Scientist: The target is RNA polymerase subunit sigma-24 from Pirellulaceae.

Target sequence: MQESDVVRVLLEARIRLTVPIWSIVRESQAVEDIFQEVVLRALRQREQINDEGHLLAWSRTTAKNLAVDWLRQRGKSQVMDGGAMDRIWSISDDQAKGLSDRKDALRRCLKKMPERNREMIQLRYGEGLSCIEVAKQIGASLDAVYKRLSRAHRDLRRCVEGTLHGEVTQ

Starting binder: MDPKEEAIEFLRDLLEYFGDEGPNKFAVEFARDVLEDFEEDPHPTPEEIDSLIAEVLDAFELAEDIYDVFND

Predicted starting complex, target first:
Amino acid sequence: MQESDVVRVLLEARIRLTVPIWSIVRESQAVEDIFQEVVLRALRQREQINDEGHLLAWSRTTAKNLAVDWLRQRGKSQVMDGGAMDRIWSISDDQAKGLSDRKDALRRCLKKMPERNREMIQLRYGEGLSCIEVAKQIGASLDAVYKRLSRAHRDLRRCVEGTLHGEVTQ
Amino acid sequence: MDPKEEAIEFLRDLLEYFGDEGPNKFAVEFARDVLEDFEEDPHPTPEEIDSLIAEVLDAFELAEDIYDVFND
């Protein structure tokens, strides 16, 4: 893979990589240090990495190994076994789609959204208003804003998944 | 520990870790609503617990992508 593609893909996947690292080490500085090391190692190995899916799988394995090693070096043998940690790693392993395709699907799904919901999302995410400030601006209760945003997030997630997998749900 | 309580505790700690800054702010607020709705389910199935975890993780990615689209 090209050097710029490696950097782009890993930066766009930062949350996907750092959440699982945090689940092991539980320290902010260690998460940042491990993520930087994953990027450096990916750059050294880029000639042996075939595509974005391979890069992400390789990076997750590398991140896990570095996080476990970090605990071992500090004498911390309290690794959370099973449960949520296994679920975090298992759930995220299935995401091999290109990140640019995901953003394009999101743009299309936002255009399909009812105008009132799209305006509320723009205020919340684009202008950075709190839910209280959104409620004041659109003349709705705080509870109504929370419920509409929660539904809009679920609808957007379903729309994006359907678009990426070729499924369309009304 | 009970699987429902374990998942809720882990996700609550995750929300505290990421806090209210930047793209994480929107994901944290959304995830709190999802957790609140989930806590009202007295007997979630293992599949519902897996769906909770997946929905919270996807919220962090989706909120960041929404922020990026509007601030592009």
């Amino acid at each position: 893979m090209q050097e710029s593609d490696v950097v782009r893909v890993l930066l766009e996947a930062r949350i996907r990589l750092t959440v699982p690292i945090w689940s092991i080490v539980r320290e902010s500085q260690a998460v940042e240090d491990i993520f930087q090391e994953v990027v450096l190692r990916a750059l050294r190995q880029r000639e042996q990495i075939n595509d974005e899916g391979h890069l992400l799988a390789w990076s997750r394995t590398t991140a896990k190994n570095l996080a476990v090693d970090w605990l071992r070096q500090r004498g911390k043998s309290q690794v959370m076994d099973g449960g949520a940690m296994d679920r975090i790693w298992s759930i995220s392993d299935d995401q091999a789609k290109g990140l640019s395709d995901r953003k394009d699907a999101l743009r299309r799904c936002l255009k399909k959204m009812p105008e009132r919901n799209r305006e509320m999302i723009q205020l919340r995410y684009g202008e950075g208003l709190s839910c209280i400030e959104v409620a004041k601006q659109i003349g709705a209760s705080l509870d109504a804003v929370y419920k509409r945003l929660s539904r809009a997030h679920r609808d957007l997630r379903r729309c994006v998944e359907g678009t990426l997998h070729g499924e369309v749900t009304q | 520990m009970d699987p429902k309580e374990e998942a809720i505790e882990f996700l609550r700690d995750l929300l505290e870790y990421f806090g209210d800054e930047g793209p994480n702010k929107f994901a944290v607020e959304f995830a709190r609503d999802v957790l609140e709705d989930f806590e009202e389910d007295p007997h979630p199935t293992p599949e519902e617990i897996d769906s909770l975890i997946a929905e919270v993780l996807d919220a962090f990615e989706l909120a960041e992508d929404i922020y990026d689209v509007f601030n592009d």

Colleague: All the complexes here are models, so every binding outcome is a prediction rather than a measurement.

Scientist: What does E61F do, in the binder's third helix?

Colleague: It ranks higher and becomes the incumbent. The glutamate forms salt bridges with target R16 and R102. Phenylalanine gives those up but lies against target I15, R16, V19, S92 and Q95. Covering this partly hydrophobic patch probably outweighs the lost charge pairs.

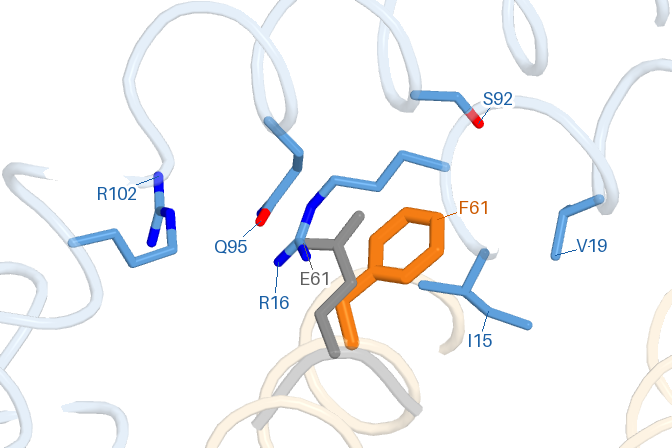
E61F, with the old side chain gray, the new one orange, and target I15, R16, V19, S92, Q95 and R102 blue. The close-ups each come from a single predicted structure, whose polar contacts are dashed; the description keeps to bonds found in a majority of the models.

Scientist: And Y17N/F18W/L57M/F61W?

Colleague: That ranks lower, so the incumbent stays. In the binder's first helix, N17 keeps target W22 but loses S28, while W18 trades target I15 for W22. Binder M57 retains the leucine's partners, and W61 swaps target V19 for I91. No single edit can be blamed.

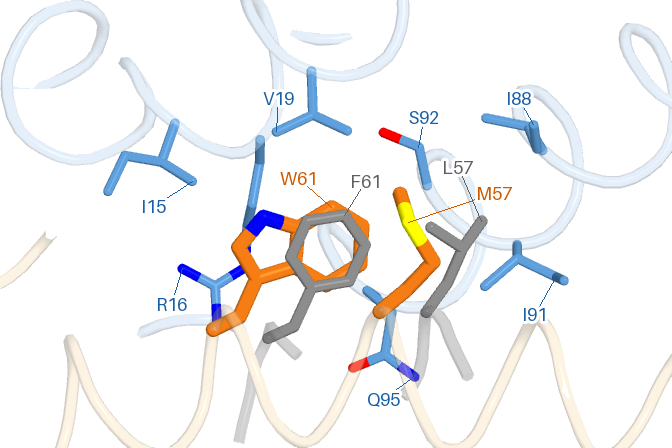
F61W and L57M beside target I15, R16, V19, I88 and I91.

Scientist: How about E6Q/Y17F/D68N/V69E?

Colleague: This design ranks higher, and all four edits carry forward. Binder F17 adds target V31 to the tyrosine's W22 and S28, while Q6 lets go of target D81. In the third helix, N68 exchanges a salt bridge with target K103 for a hydrogen bond to the target's E12 backbone, and E69 pairs with target R107. Binder E64 also gains a backbone bond to target R14. The credit belongs to the set.

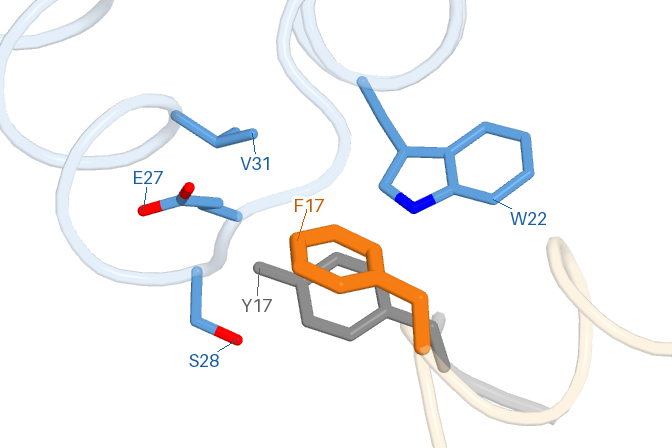
Y17F near target W22, S28 and V31.

Scientist: What happens with F61Y?

Colleague: The ranking hardly moves, so F61 stays. Tyrosine keeps most of the ring's neighbors and hydrogen-bonds to target S92. That bond may only repay the cost of taking the hydroxyl out of water.

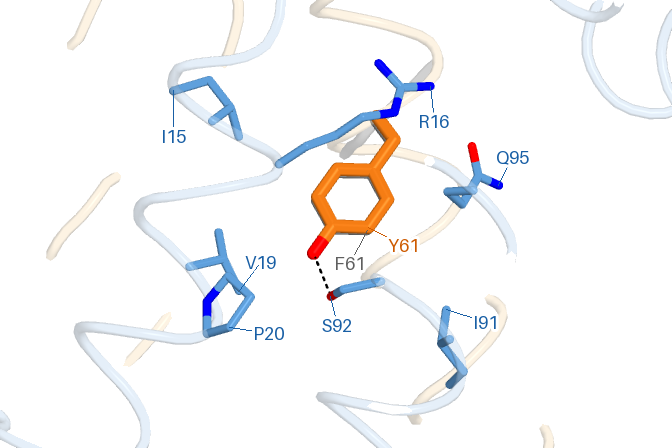
F61Y among target I15, R16, V19, I91, S92 and Q95.

Scientist: And Y67E, further along that helix?

Colleague: It ties with the incumbent and isn't kept. Both side chains only graze target Y125, which suggests the position contributes little.

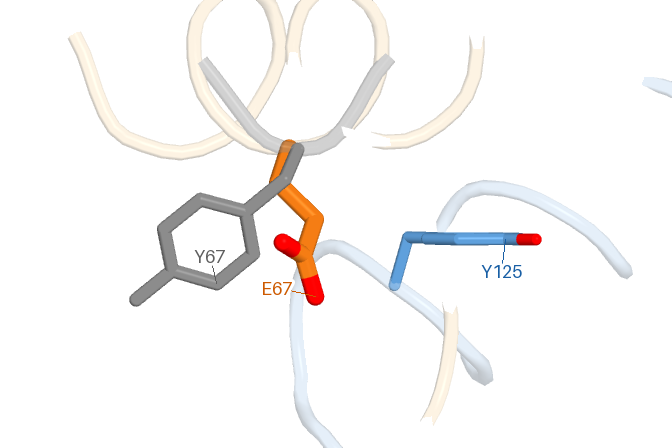
Y67E beside target Y125.

Scientist: What about F30M, in the second helix?

Colleague: It ranks higher, giving a new incumbent. Methionine rests against target H153, just as phenylalanine does. Elsewhere, binder F18 regains target I15 and binder A63 loses target Y125. A flexible chain may fit more easily, but the contacts don't settle why.

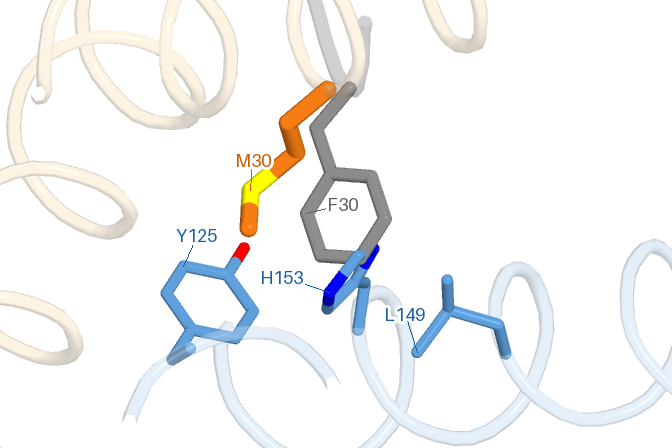
F30M with target Y125, L149 and H153.

Scientist: How does N24E fare in the same helix?

Colleague: About level, so N24 remains. Its hydrogen bond to target R14 becomes a salt bridge, and the glutamate reaches target I15. However, binder F18 loses I15 and binder D13 loses its bridge to target R26, so the changes may cancel.

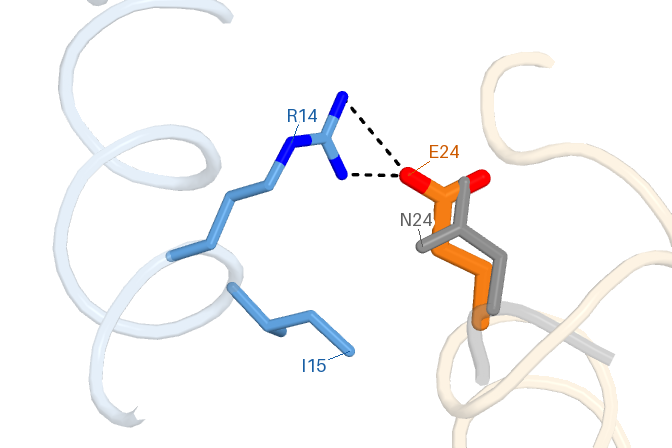
N24E next to target R14 and I15.

Scientist: Back in the third helix, L62F?

Colleague: The design ranks lower and is dropped. Phenylalanine keeps the leucine's contacts with target L106, L156 and R157 and adds V160. The extra contact doesn't explain a decline; perhaps the rigid ring fits this site less comfortably.

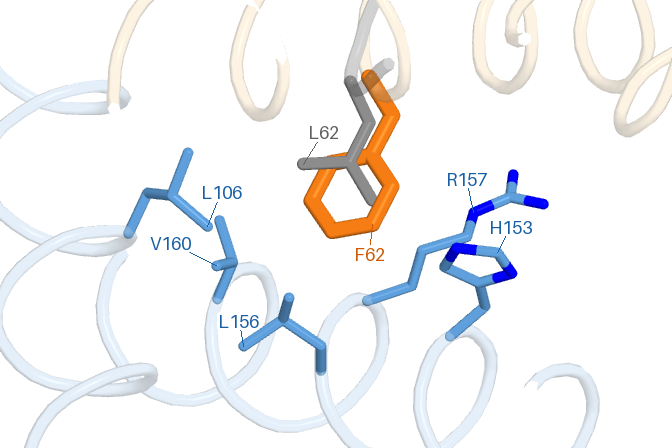
L62F among target L106, H153, L156, R157 and V160.

Scientist: What does F26V do?

Colleague: It ranks below the incumbent. Both residues meet target R124 and Y125 from the binder's second helix, but the short valine probably covers less of those large side chains. F26 stays.

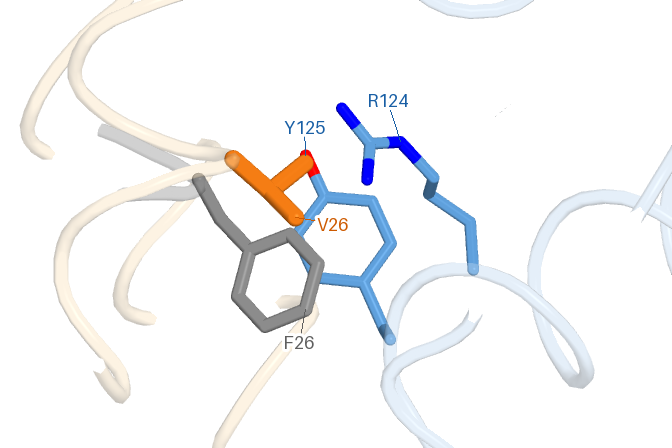
F26V against target R124 and Y125.

Scientist: And F10Y/F18Q/E64D/Y67L together?

Colleague: Far lower, and none is retained. Binder Y10 loses target W22 and I88, keeping A84 and adding M85. Binder Q18 only brushes target I15, T18 and V19, where the ring sat firmly. The shorter D64 loses the glutamate's backbone bonds to target R14, I15 and R16 and its R16 salt bridge. Binder L67 does settle against target Y125. Any of those losses could matter.

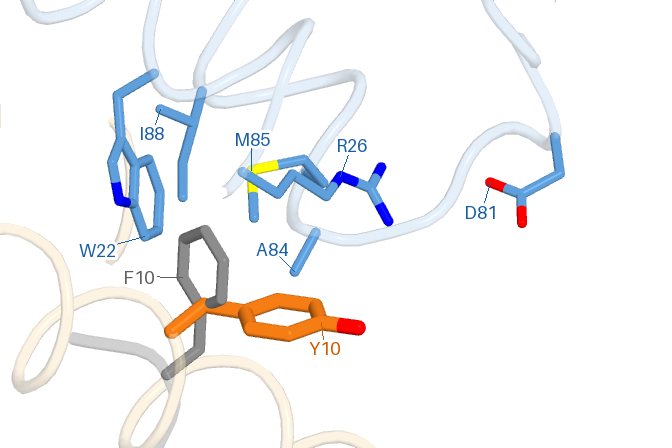
F10Y near target W22, A84, M85 and I88.

Scientist: What about F18Y alone?

Colleague: It ranks much the same, leaving F18 in place. Tyrosine still covers target I15 and V19, and hydrogen-bonds to T18 and the V19 backbone. A hydroxyl seems tolerable where it finds partners, without being an advantage.

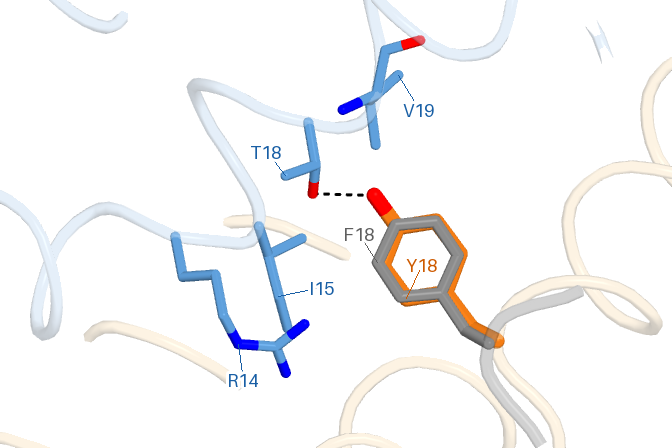
F18Y with target I15, T18 and V19.

Scientist: How does F18W/A54I/E64K/I66V compare?

Colleague: It ranks far lower, so the incumbent holds. Binder W18 and I54 keep their predecessors' partners, but V66 loses target Y125 and L156, retaining only L106. Binder K64 has no lasting contact, plausibly because a positive charge suits neither target R16 nor the nearby backbone amides. Both steep declines involving position 64 implicate the glutamate, though neither isolates it.

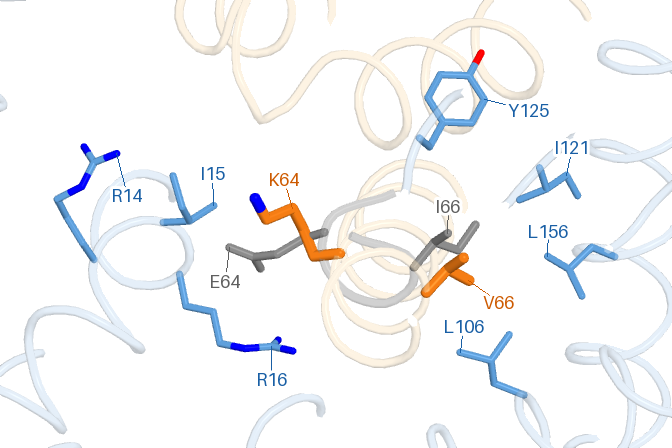
I66V and E64K with target R14, I15, R16, L106, Y125 and L156.

Scientist: And N24P/F26V/P44A/I53L?

Colleague: This one ranks lower and is set aside. Binder P24 touches target I15 but loses the bond to R14, and L53 keeps target R87 but loses A84. The binder's loop position 44 stays off the target. V26 still meets target R124 and Y125, yet that edit ranks lower by itself, so it may account for the decline.

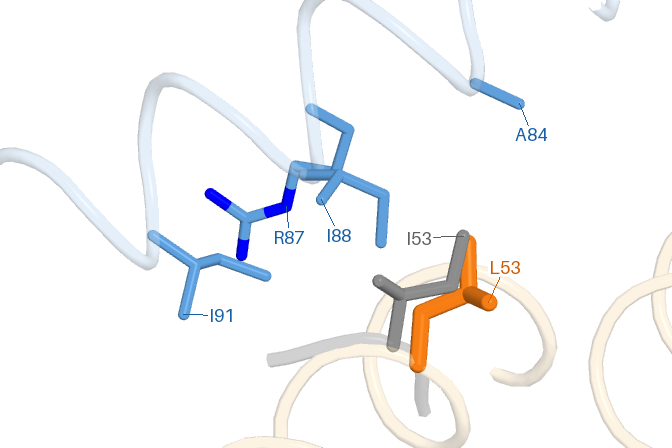
I53L beside target A84, R87, I88 and I91.

Scientist: What happens with D13Y, in the first helix?

Colleague: It ranks far below the incumbent and is discarded. Tyrosine still touches target W22 but cannot form the aspartate's salt bridge with target R26. The binder shifts: its L14 and F17 both lose W22, and L14 also loses target V19. Since N24E loses the same bridge without a decline, the ring's bulk may be the greater problem.

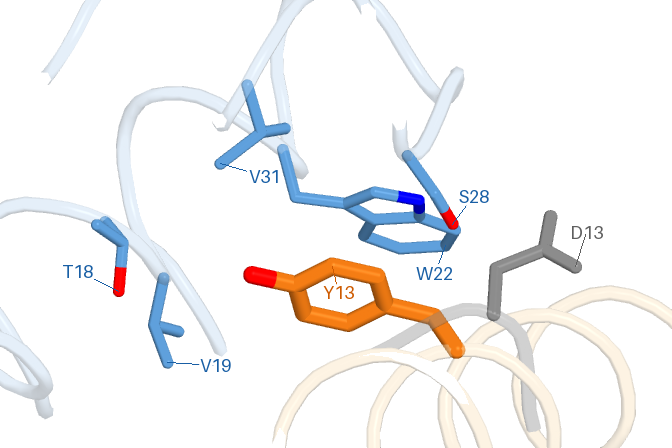
D13Y with the old binder laid onto the new pose, near target T18, V19, W22, S28 and V31.

Scientist: And I53N, in the third helix?

Colleague: The ranking is essentially unchanged, so I53 stays. Isoleucine rests on target A84 and R87, whereas asparagine only skims target R87 and I91. That hydrophobic contact appears dispensable.

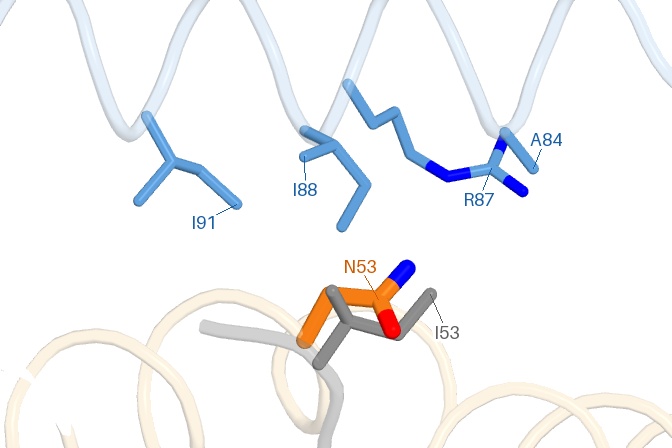
I53N near target A84, R87, I88 and I91.

Scientist: Which design is best overall?

Colleague: The incumbent, carrying E6Q/Y17F/F30M/E61F/D68N/V69E. It ranks far higher than the start, with a confidently predicted interface.

Final binder: MDPKEQAIEFLRDLLEFFGDEGPNKFAVEMARDVLEDFEEDPHPTPEEIDSLIAEVLDAFFLAEDIYNEFND

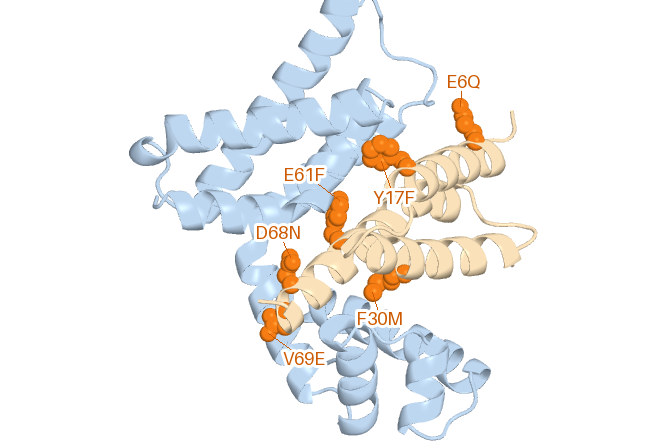
The final complex, with the target pale blue, the binder pale orange and side chains that differ from the start as orange spheres.

Scientist: So what does this target want from a binder?

Colleague: The predictions favor hydrophobic side chains of fitting size. Binder F10, L14, F17 and F18 cover the target surface around V19 and W22, while F60 and F61 meet target I15 and V19. At binder position 61, phenylalanine outranks glutamate, and tyrosine does about as well there and at 18. Binder L62, I66 and F70 cover the region around target L106, L110 and L156. Phenylalanine is preferred at binder position 26, against target R124 and Y125, and methionine at 30, against target H153.

The models also pair acidic residues with target arginines: binder D13 with R26, E29 with R124, E69 with R107, and E64 with R16 and the adjoining backbone. Binder positions 53 and 67 look tolerant. The predictions argue against tyrosine at 13, phenylalanine at 62 and valine at 26, and, less certainly, against shortening E64 or reversing its charge.